Engineer: A proline sits at the start of a helix, just past a greasy isoleucine-leucine-leucine loop, in our target, a DUF494 family protein from Vibrio. The target sequence is: MMYAELIDMDDFMLVMTRLGITTDERRDFEYVTSRIEQWLNEASEKDSREFWQTIDDIEEDGILLPDVENIILWSRKLPMAS

The starting nanobody, numbered sequentially rather than by an antibody scheme, is: QVQLVESGGGLVQPGGSLRLSCAASGFSVDDAWLYWVRQAPGKGPEWLSHMSYDGDRRKYTDSVKGRFTISRDNAKNTLYLQMNSLKPDDTAVYYCVAYLIPNISIEYWGQGTQVTVSS

In silico complex, binder last:
Amino acid sequence: MMYAELIDMDDFMLVMTRLGITTDERRDFEYVTSRIEQWLNEASEKDSREFWQTIDDIEEDGILLPDVENIILWSRKLPMAS
Amino acid sequence: QVQLVESGGGLVQPGGSLRLSCAASGFSVDDAWLYWVRQAPGKGPEWLSHMSYDGDRRKYTDSVKGRFTISRDNAKNTLYLQMNSLKPDDTAVYYCVAYLIPNISIEYWGQGTQVTVSS
């Protein structure tokens, strides 16, 4: 998937949903980061690898708004991040 | 008050170069996420490049990657866009946009500077 455009929070959450990270309508930093952390704690190694590959692709290809960038930077500091 | 003032636009021939400046006041450029956006007549805004507040992350959309370079000078409190190998399709009004930390929900726009690439 190409991410050559601006990636806002709605775009980011659609990607998360495709990976199987279910959320409600909330978009605040604390909610989204907690959902990612919970999901990663329970994810298989295969699903975790797919998540991080997707994050790498987003960062390589996109212009990201600051709220998306902040979530990604926080997520990379998680203990299970690889 | 927070202000962003773009300058350095003008008329240039295809293949030419321009350096745009965005002078910031009311905040320090190293306290903000900084973006370059352009808008051609009759089109929606196109977000071209950004730089993180610490300057470590710099991104470009595919249409300008390799031709445009984002940079800043903290001492002059100014953001730059170096534009090389300009094409007629680069004709637009160019804006700088800032999101100040920590309240990144507020975006500040300059007035824009016109760039016209024509033979």

How do they meet?

Analyst: Binder aromatics surround the target's Pro66 and the Ile63–Leu65 loop, while polar side chains reach its Glu59 and Glu69. However believable, these structures and binding effects are computed, not measured.

Engineer: What about Tyr99→Val + Ile104→Tyr in the binder's CDR3? Tyr99 rests on target Leu65 and Pro66, Ile104 on Pro66 and Asp67.

Analyst: Predicted affinity falls, and no reliable pose emerges. Valine may cover too little of the hydrophobic patch, or tyrosine may crowd it.

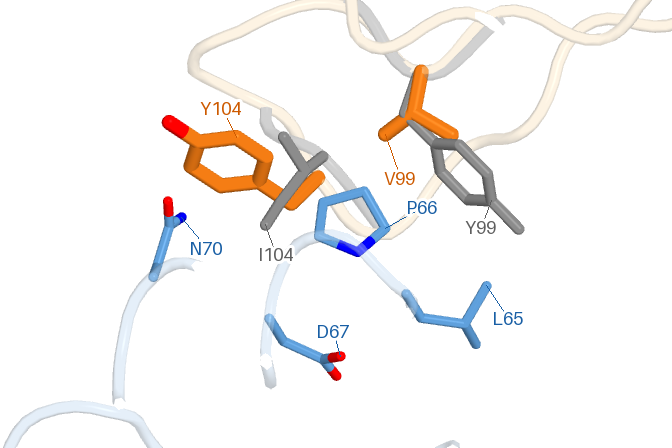
Ile104→Tyr + Tyr99→Val overlaid on the parent pose near target Leu65, Pro66 and Asp67, with old side chains gray, new ones orange and target residues blue. Here and below, any dashes link polar atoms that lie close in one sampled model; the discussion ignores those that don't recur across predictions.

Engineer: And Ser28→Thr + Trp33→Tyr + Ser52→Arg? Only Trp33, in CDR1, has steady contacts, with target Pro66 and Glu69.

Analyst: This variant scores below the parent sequence and has no dependable placement. Possibly Arg52 repels the binder's nearby Arg57.

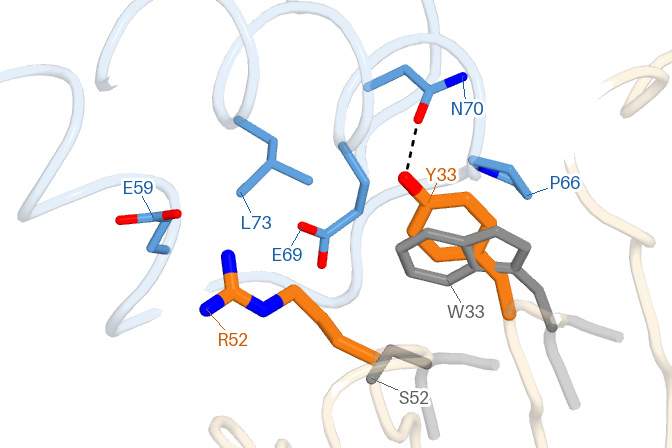
Trp33→Tyr + Ser52→Arg near target Pro66, Glu69 and Asn70.

Engineer: Take His50→Gln + Tyr99→Asp + Ile104→Phe. His50 in CDR2 touches target Ile63 and Leu64 and hydrogen-bonds to Glu69; the others flank Pro66.

Analyst: It is expected to bind more weakly, with an uncertain pose. Burying aspartate against leucine and proline is one plausible cost.

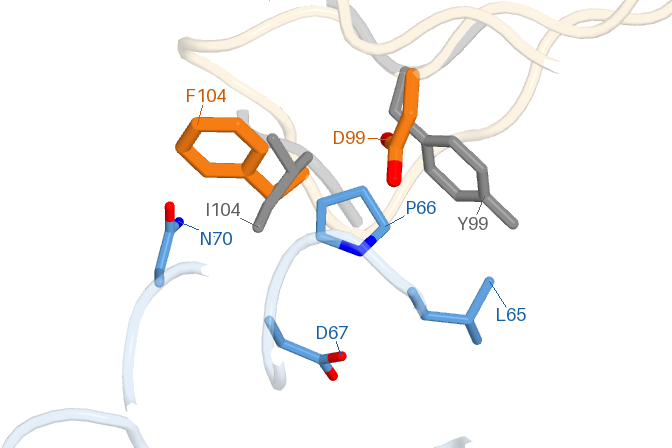
Ile104→Phe + Tyr99→Asp overlaid on the parent pose near target Leu65, Pro66 and Asp67.

Engineer: What of Tyr35→Asp + Tyr99→Phe? Tyr35 in CDR1 spans target Ile63 through Pro66 and hydrogen-bonds to Leu64's backbone; Tyr99 covers Leu65 and Pro66.

Analyst: The pair is expected to reduce affinity, and the pose is unresolved. Short, charged aspartate probably cannot replace tyrosine's broad face and reach.

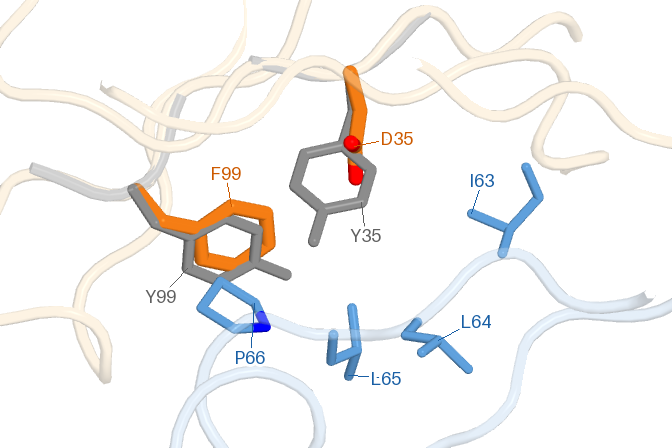
Tyr35→Asp + Tyr99→Phe overlaid on the parent pose beside target Ile63 through Pro66.

Engineer: Consider Trp33→Leu + Tyr35→Leu + Arg57→Ile. Both rings touch target Pro66, while Arg57 in CDR2 forms salt bridges with Glu59 and Glu69 and touches Leu73.

Analyst: Predicted affinity drops, without a trustworthy pose. Aliphatic side chains supply neither the hydrogen bond nor the salt bridges, which may explain it.

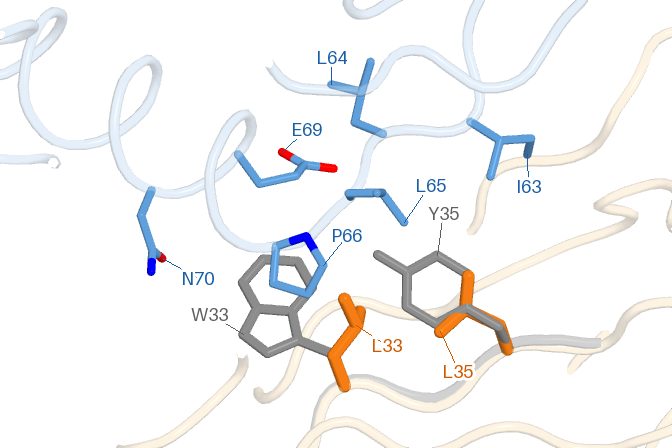
Tyr35→Leu + Trp33→Leu overlaid on the parent pose near target Leu64, Pro66 and Glu69.

Engineer: How does Trp33→Arg + His50→Asn fare? Both originals contact target Glu69, Trp33 also meeting Pro66 and His50 the loop.

Analyst: It scores about level with the parent sequence, which stays. Arg33 touches target Pro66, pairs with Glu69 and hydrogen-bonds to Asn70; Asn50 retains only Ile63. Binder Arg57 loses Glu69 and Leu73, so gains and losses may cancel.

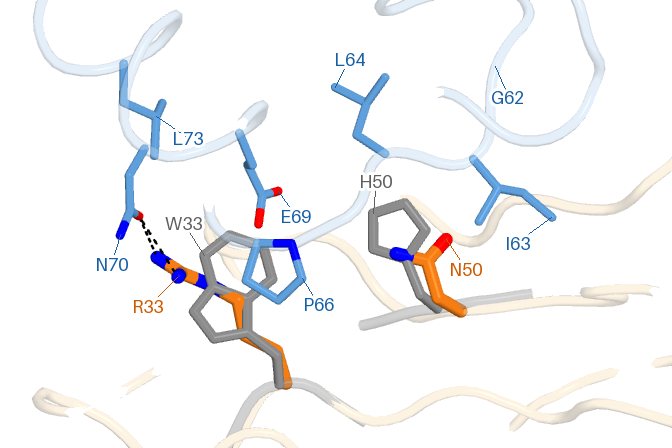
Trp33→Arg + His50→Asn near target Ile63, Pro66, Glu69 and Asn70.

Engineer: And Tyr35→Trp + Arg57→Phe + Tyr99→His? The tyrosines cover the target's loop and Pro66; Arg57 bridges its glutamates.

Analyst: A weaker binder is expected, with no convincing pose. Rings alone apparently do not suffice: tryptophan is bulkier, histidine more polar, and phenylalanine cannot pair with glutamate.

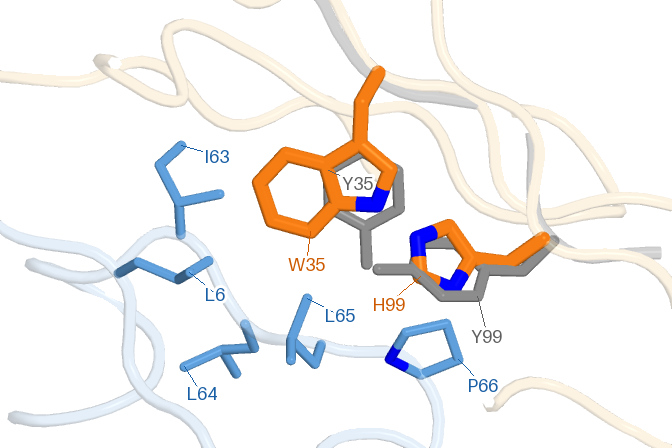
Tyr35→Trp + Tyr99→His overlaid on the parent pose beside target Ile63 through Pro66.

Engineer: What about Trp33→Leu + Lys59→Val? Trp33 lies on target Pro66 and Glu69; binder Lys59 touches target Glu59 and hydrogen-bonds to its backbone.

Analyst: Predicted affinity is essentially unchanged, so neither is kept. Leu33 preserves tryptophan's partners, and Val59 meets target Gly62 and Ile63. That packing may offset the lost hydrogen bond and thinner contact with Leu64 and Leu65.

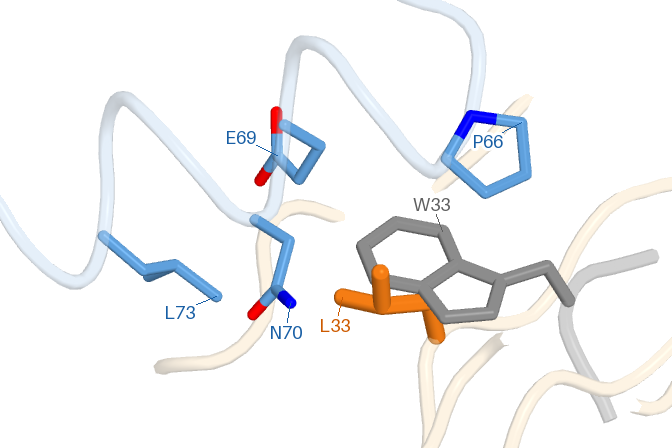
Trp33→Leu near target Pro66 and Glu69.

Engineer: Take Trp33→Tyr + Ser52→Arg + Arg57→Tyr. Trp33 touches target Pro66 and Glu69, Ser52 has no steady partner, and Arg57 holds Glu59, Glu69 and Leu73.

Analyst: Predicted affinity rises, and this becomes the parent sequence. Tyr33 keeps target Pro66 and hydrogen-bonds to Asn70, Arg52 takes over the Glu69 salt bridge, and Tyr57 only grazes the glutamates. The earlier Tyr33 and Arg52 variant retained Arg57, so relocating the charge may beat doubling it, though that variant also carried Thr28.

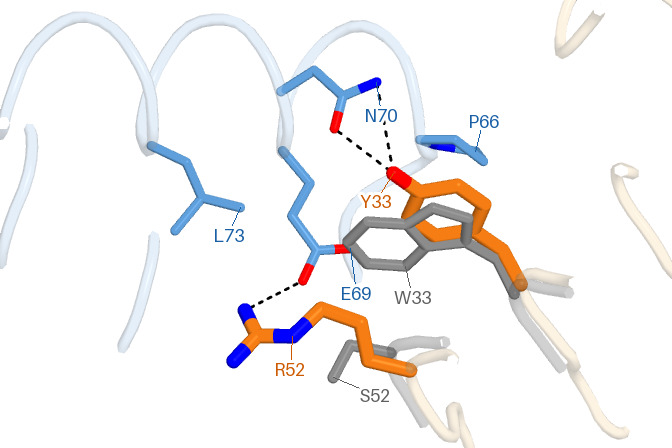
Trp33→Tyr + Ser52→Arg near target Pro66, Glu69 and Asn70.

Engineer: Now Tyr99→Phe + Pro102→Trp + Glu107→Pro, all in CDR3? Only Tyr99 has steady contacts, with target Leu65 and Pro66.

Analyst: This scores above the parent sequence, and all three carry forward. Phe99 keeps the same partners, suggesting the hydroxyl is dispensable and Asp35 was the likelier earlier liability. Trp102 and Pro107 gain no steady partners, so contacts leave the improvement unexplained.

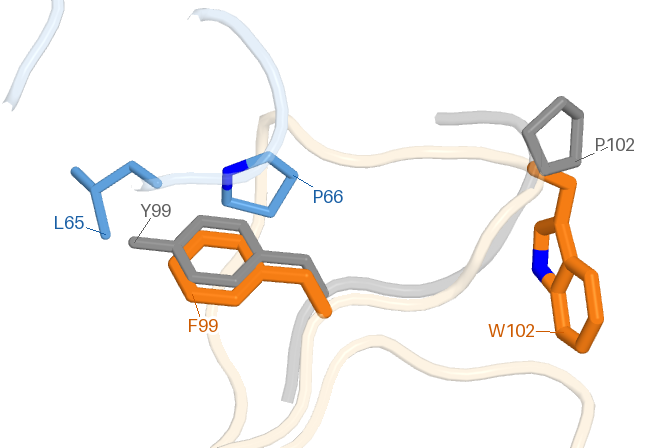
Tyr99→Phe + Pro102→Trp with target Leu65 and Pro66.

Engineer: What of His50→Phe + Tyr57→His + Lys59→Tyr? His50 touches target Ile63 and hydrogen-bonds to Glu69, Tyr57 brushes Glu69, and Lys59 bonds to the backbone of target Glu59.

Analyst: Predicted affinity falls sharply, and the pose becomes unreliable. Earlier variants tolerated smaller residues at 50 and 59, so crowding by larger rings is plausible.

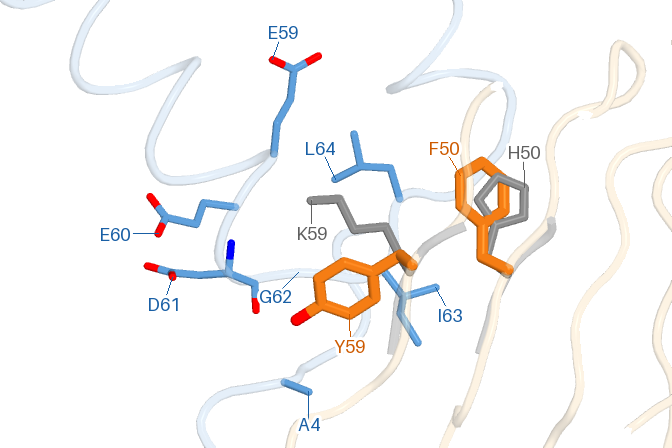
Lys59→Tyr + His50→Phe near target Glu59, Ile63 and Leu64.

Engineer: And Arg52→Pro + Phe99→Lys + Ile104→Val? Arg52 pairs with target Glu69, while the others flank Pro66.

Analyst: A far weaker binder is expected, with no settled pose. Proline cannot form the salt bridge and may distort CDR2, while lysine brings charge to a greasy patch.

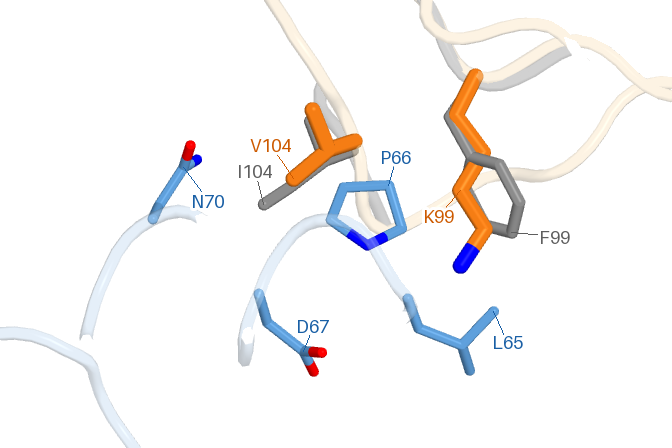
Phe99→Lys + Ile104→Val overlaid on the parent pose near target Leu65, Pro66 and Asp67.

Engineer: Consider Asp56→Gly in CDR2 + Ile101→Val in CDR3. Neither original steadily touches the target.

Analyst: They are expected to enhance affinity, and both are kept. Neither makes steady contact, but binder Arg52 adds a hydrogen bond to target Asn70 and packing on Leu73, while His50 settles against Glu69. Glycine may let CDR2 adjust, or shedding an acid may suit this acidic target; valine's share is unknown.

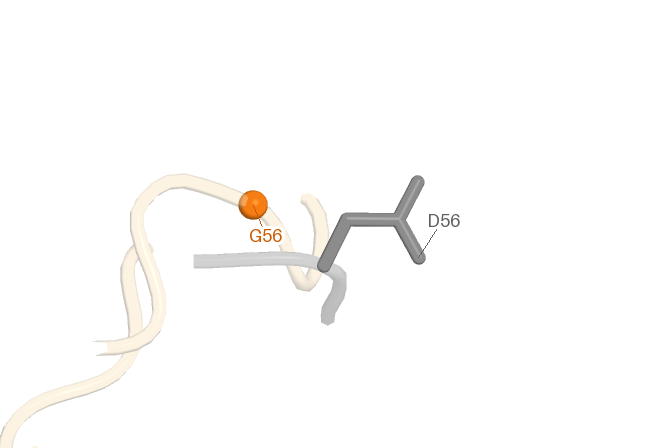
Asp56→Gly, with no target residue close enough to draw.

Engineer: How about Asp30→Ser in CDR1 + Arg58→Ile in CDR2, also without steady contacts?

Analyst: Predicted affinity rises, giving a new parent sequence. Both remain off the interface. Framework Glu46 now touches target Ala4 and no longer sits close to Glu5, while binder Lys59 loses its backbone bond. Reduced repulsion might contribute, but the link is unclear.

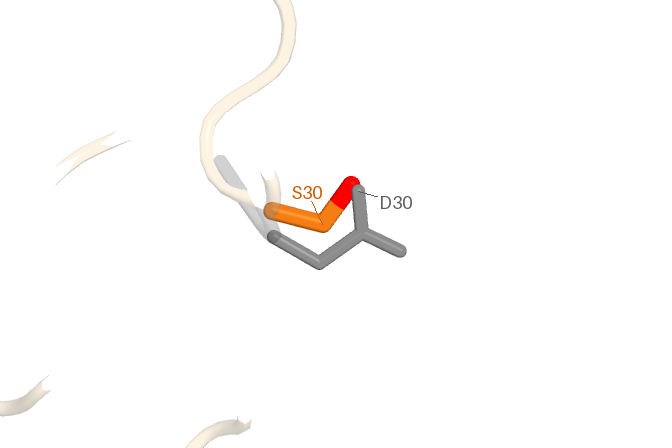
Asp30→Ser, with no target residue near enough to show.

Engineer: Take Tyr33→Pro + Tyr35→Gly + Arg52→Lys. The tyrosines cover target Pro66 and the loop; Arg52 engages Glu69, Asn70 and Leu73.

Analyst: It scores far below the parent sequence. The binder shifts pose: Pro33 meets target Leu6, Gly35 has no steady partner, and Lys52 pairs with Glu5 and Asp11. Removing both rings probably dismantles the original seat, and new salt bridges do not compensate.

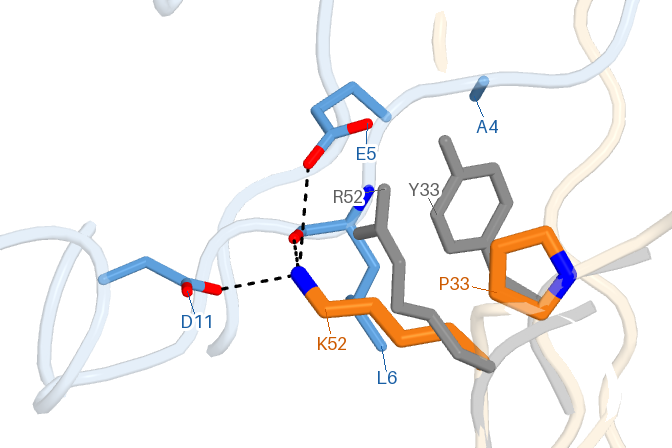
Arg52→Lys + Tyr33→Pro near target Glu5, Leu6 and Asp11, with the old binder overlaid on the new pose.

Engineer: What about the reversions Tyr33→Trp + Val101→Ile? Tyr33 touches target Pro66 and hydrogen-bonds to Asn70; Val101 has no steady partner.

Analyst: They are expected to reduce affinity greatly. Trp33 lies on target Pro66 and Glu69 but lacks the Asn70 bond, and binder Arg52 loses its bonds to Glu69 and Asn70. Tryptophan, workable beside Ser52, may crowd arginine, although Ile101, still without contacts, cannot be excluded.

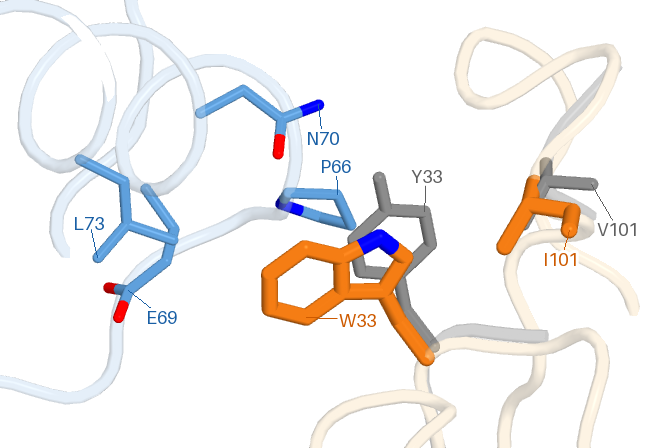
Tyr33→Trp + Val101→Ile with target Pro66, Glu69 and Asn70.

Engineer: And Tyr57→Phe + Phe99→Leu? Tyr57 now hydrogen-bonds to target Glu59 and touches Leu64, Glu69 and Leu73; Phe99 covers Leu65 and Pro66.

Analyst: Predicted affinity falls steeply, with no credible pose. The missing hydroxyl, the missing ring at 99, or both could be responsible.

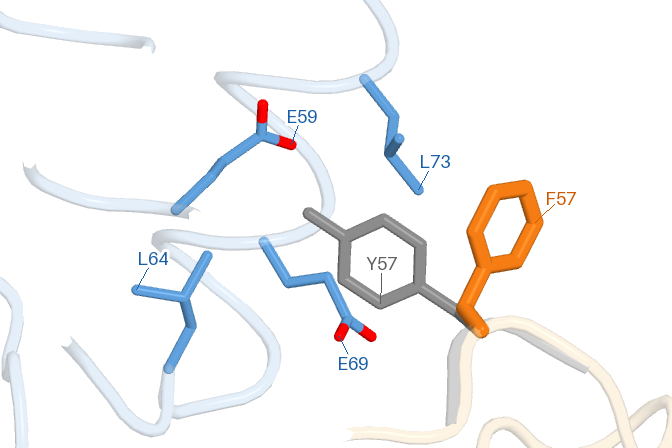
Tyr57→Phe overlaid on the parent pose near target Glu59, Leu64, Glu69 and Leu73.

Engineer: Which design comes out best?

Analyst: The one carrying Asp30→Ser + Trp33→Tyr + Ser52→Arg + Asp56→Gly + Arg57→Tyr + Arg58→Ile + Tyr99→Phe + Ile101→Val + Pro102→Trp + Glu107→Pro. It is expected to be a far stronger binder than the start, with moderate confidence in its interface. Its sequence is: QVQLVESGGGLVQPGGSLRLSCAASGFSVSDAYLYWVRQAPGKGPEWLSHMRYDGGYIKYTDSVKGRFTISRDNAKNTLYLQMNSLKPDDTAVYYCVAFLVWNISIPYWGQGTQVTVSS

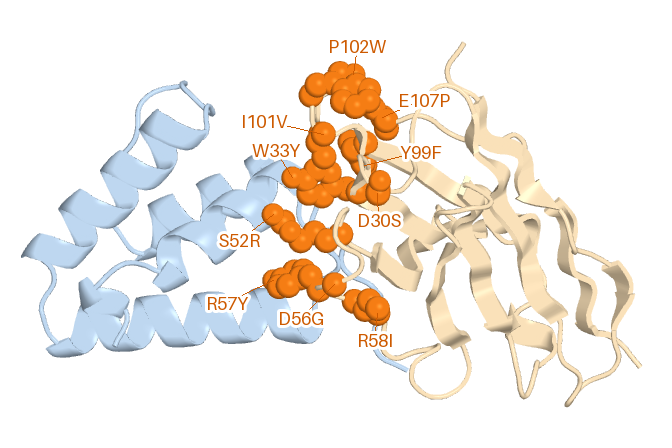
The final complex, target pale blue and binder pale orange, with side chains that differ from the start as orange spheres.

Engineer: So what does this target want?

Analyst: The predictions favor hydrophobic cover over its Ile63–Pro66 stretch, from binder Tyr35, Phe99, Ile104 and framework Trp47, with Tyr35 also bonding to the backbone. Around that, they favor polar partners: Arg52 and His50 for target Glu69, Tyr33 and Arg52 for Asn70, and Tyr57 for Glu59.

They disfavor replacing Tyr35, putting charged or nonaromatic residues at 99, adding bulk at 50 and 59, and placing Trp33 or Arg57 beside Arg52. Because these mutations came in groups, each preference remains an inference.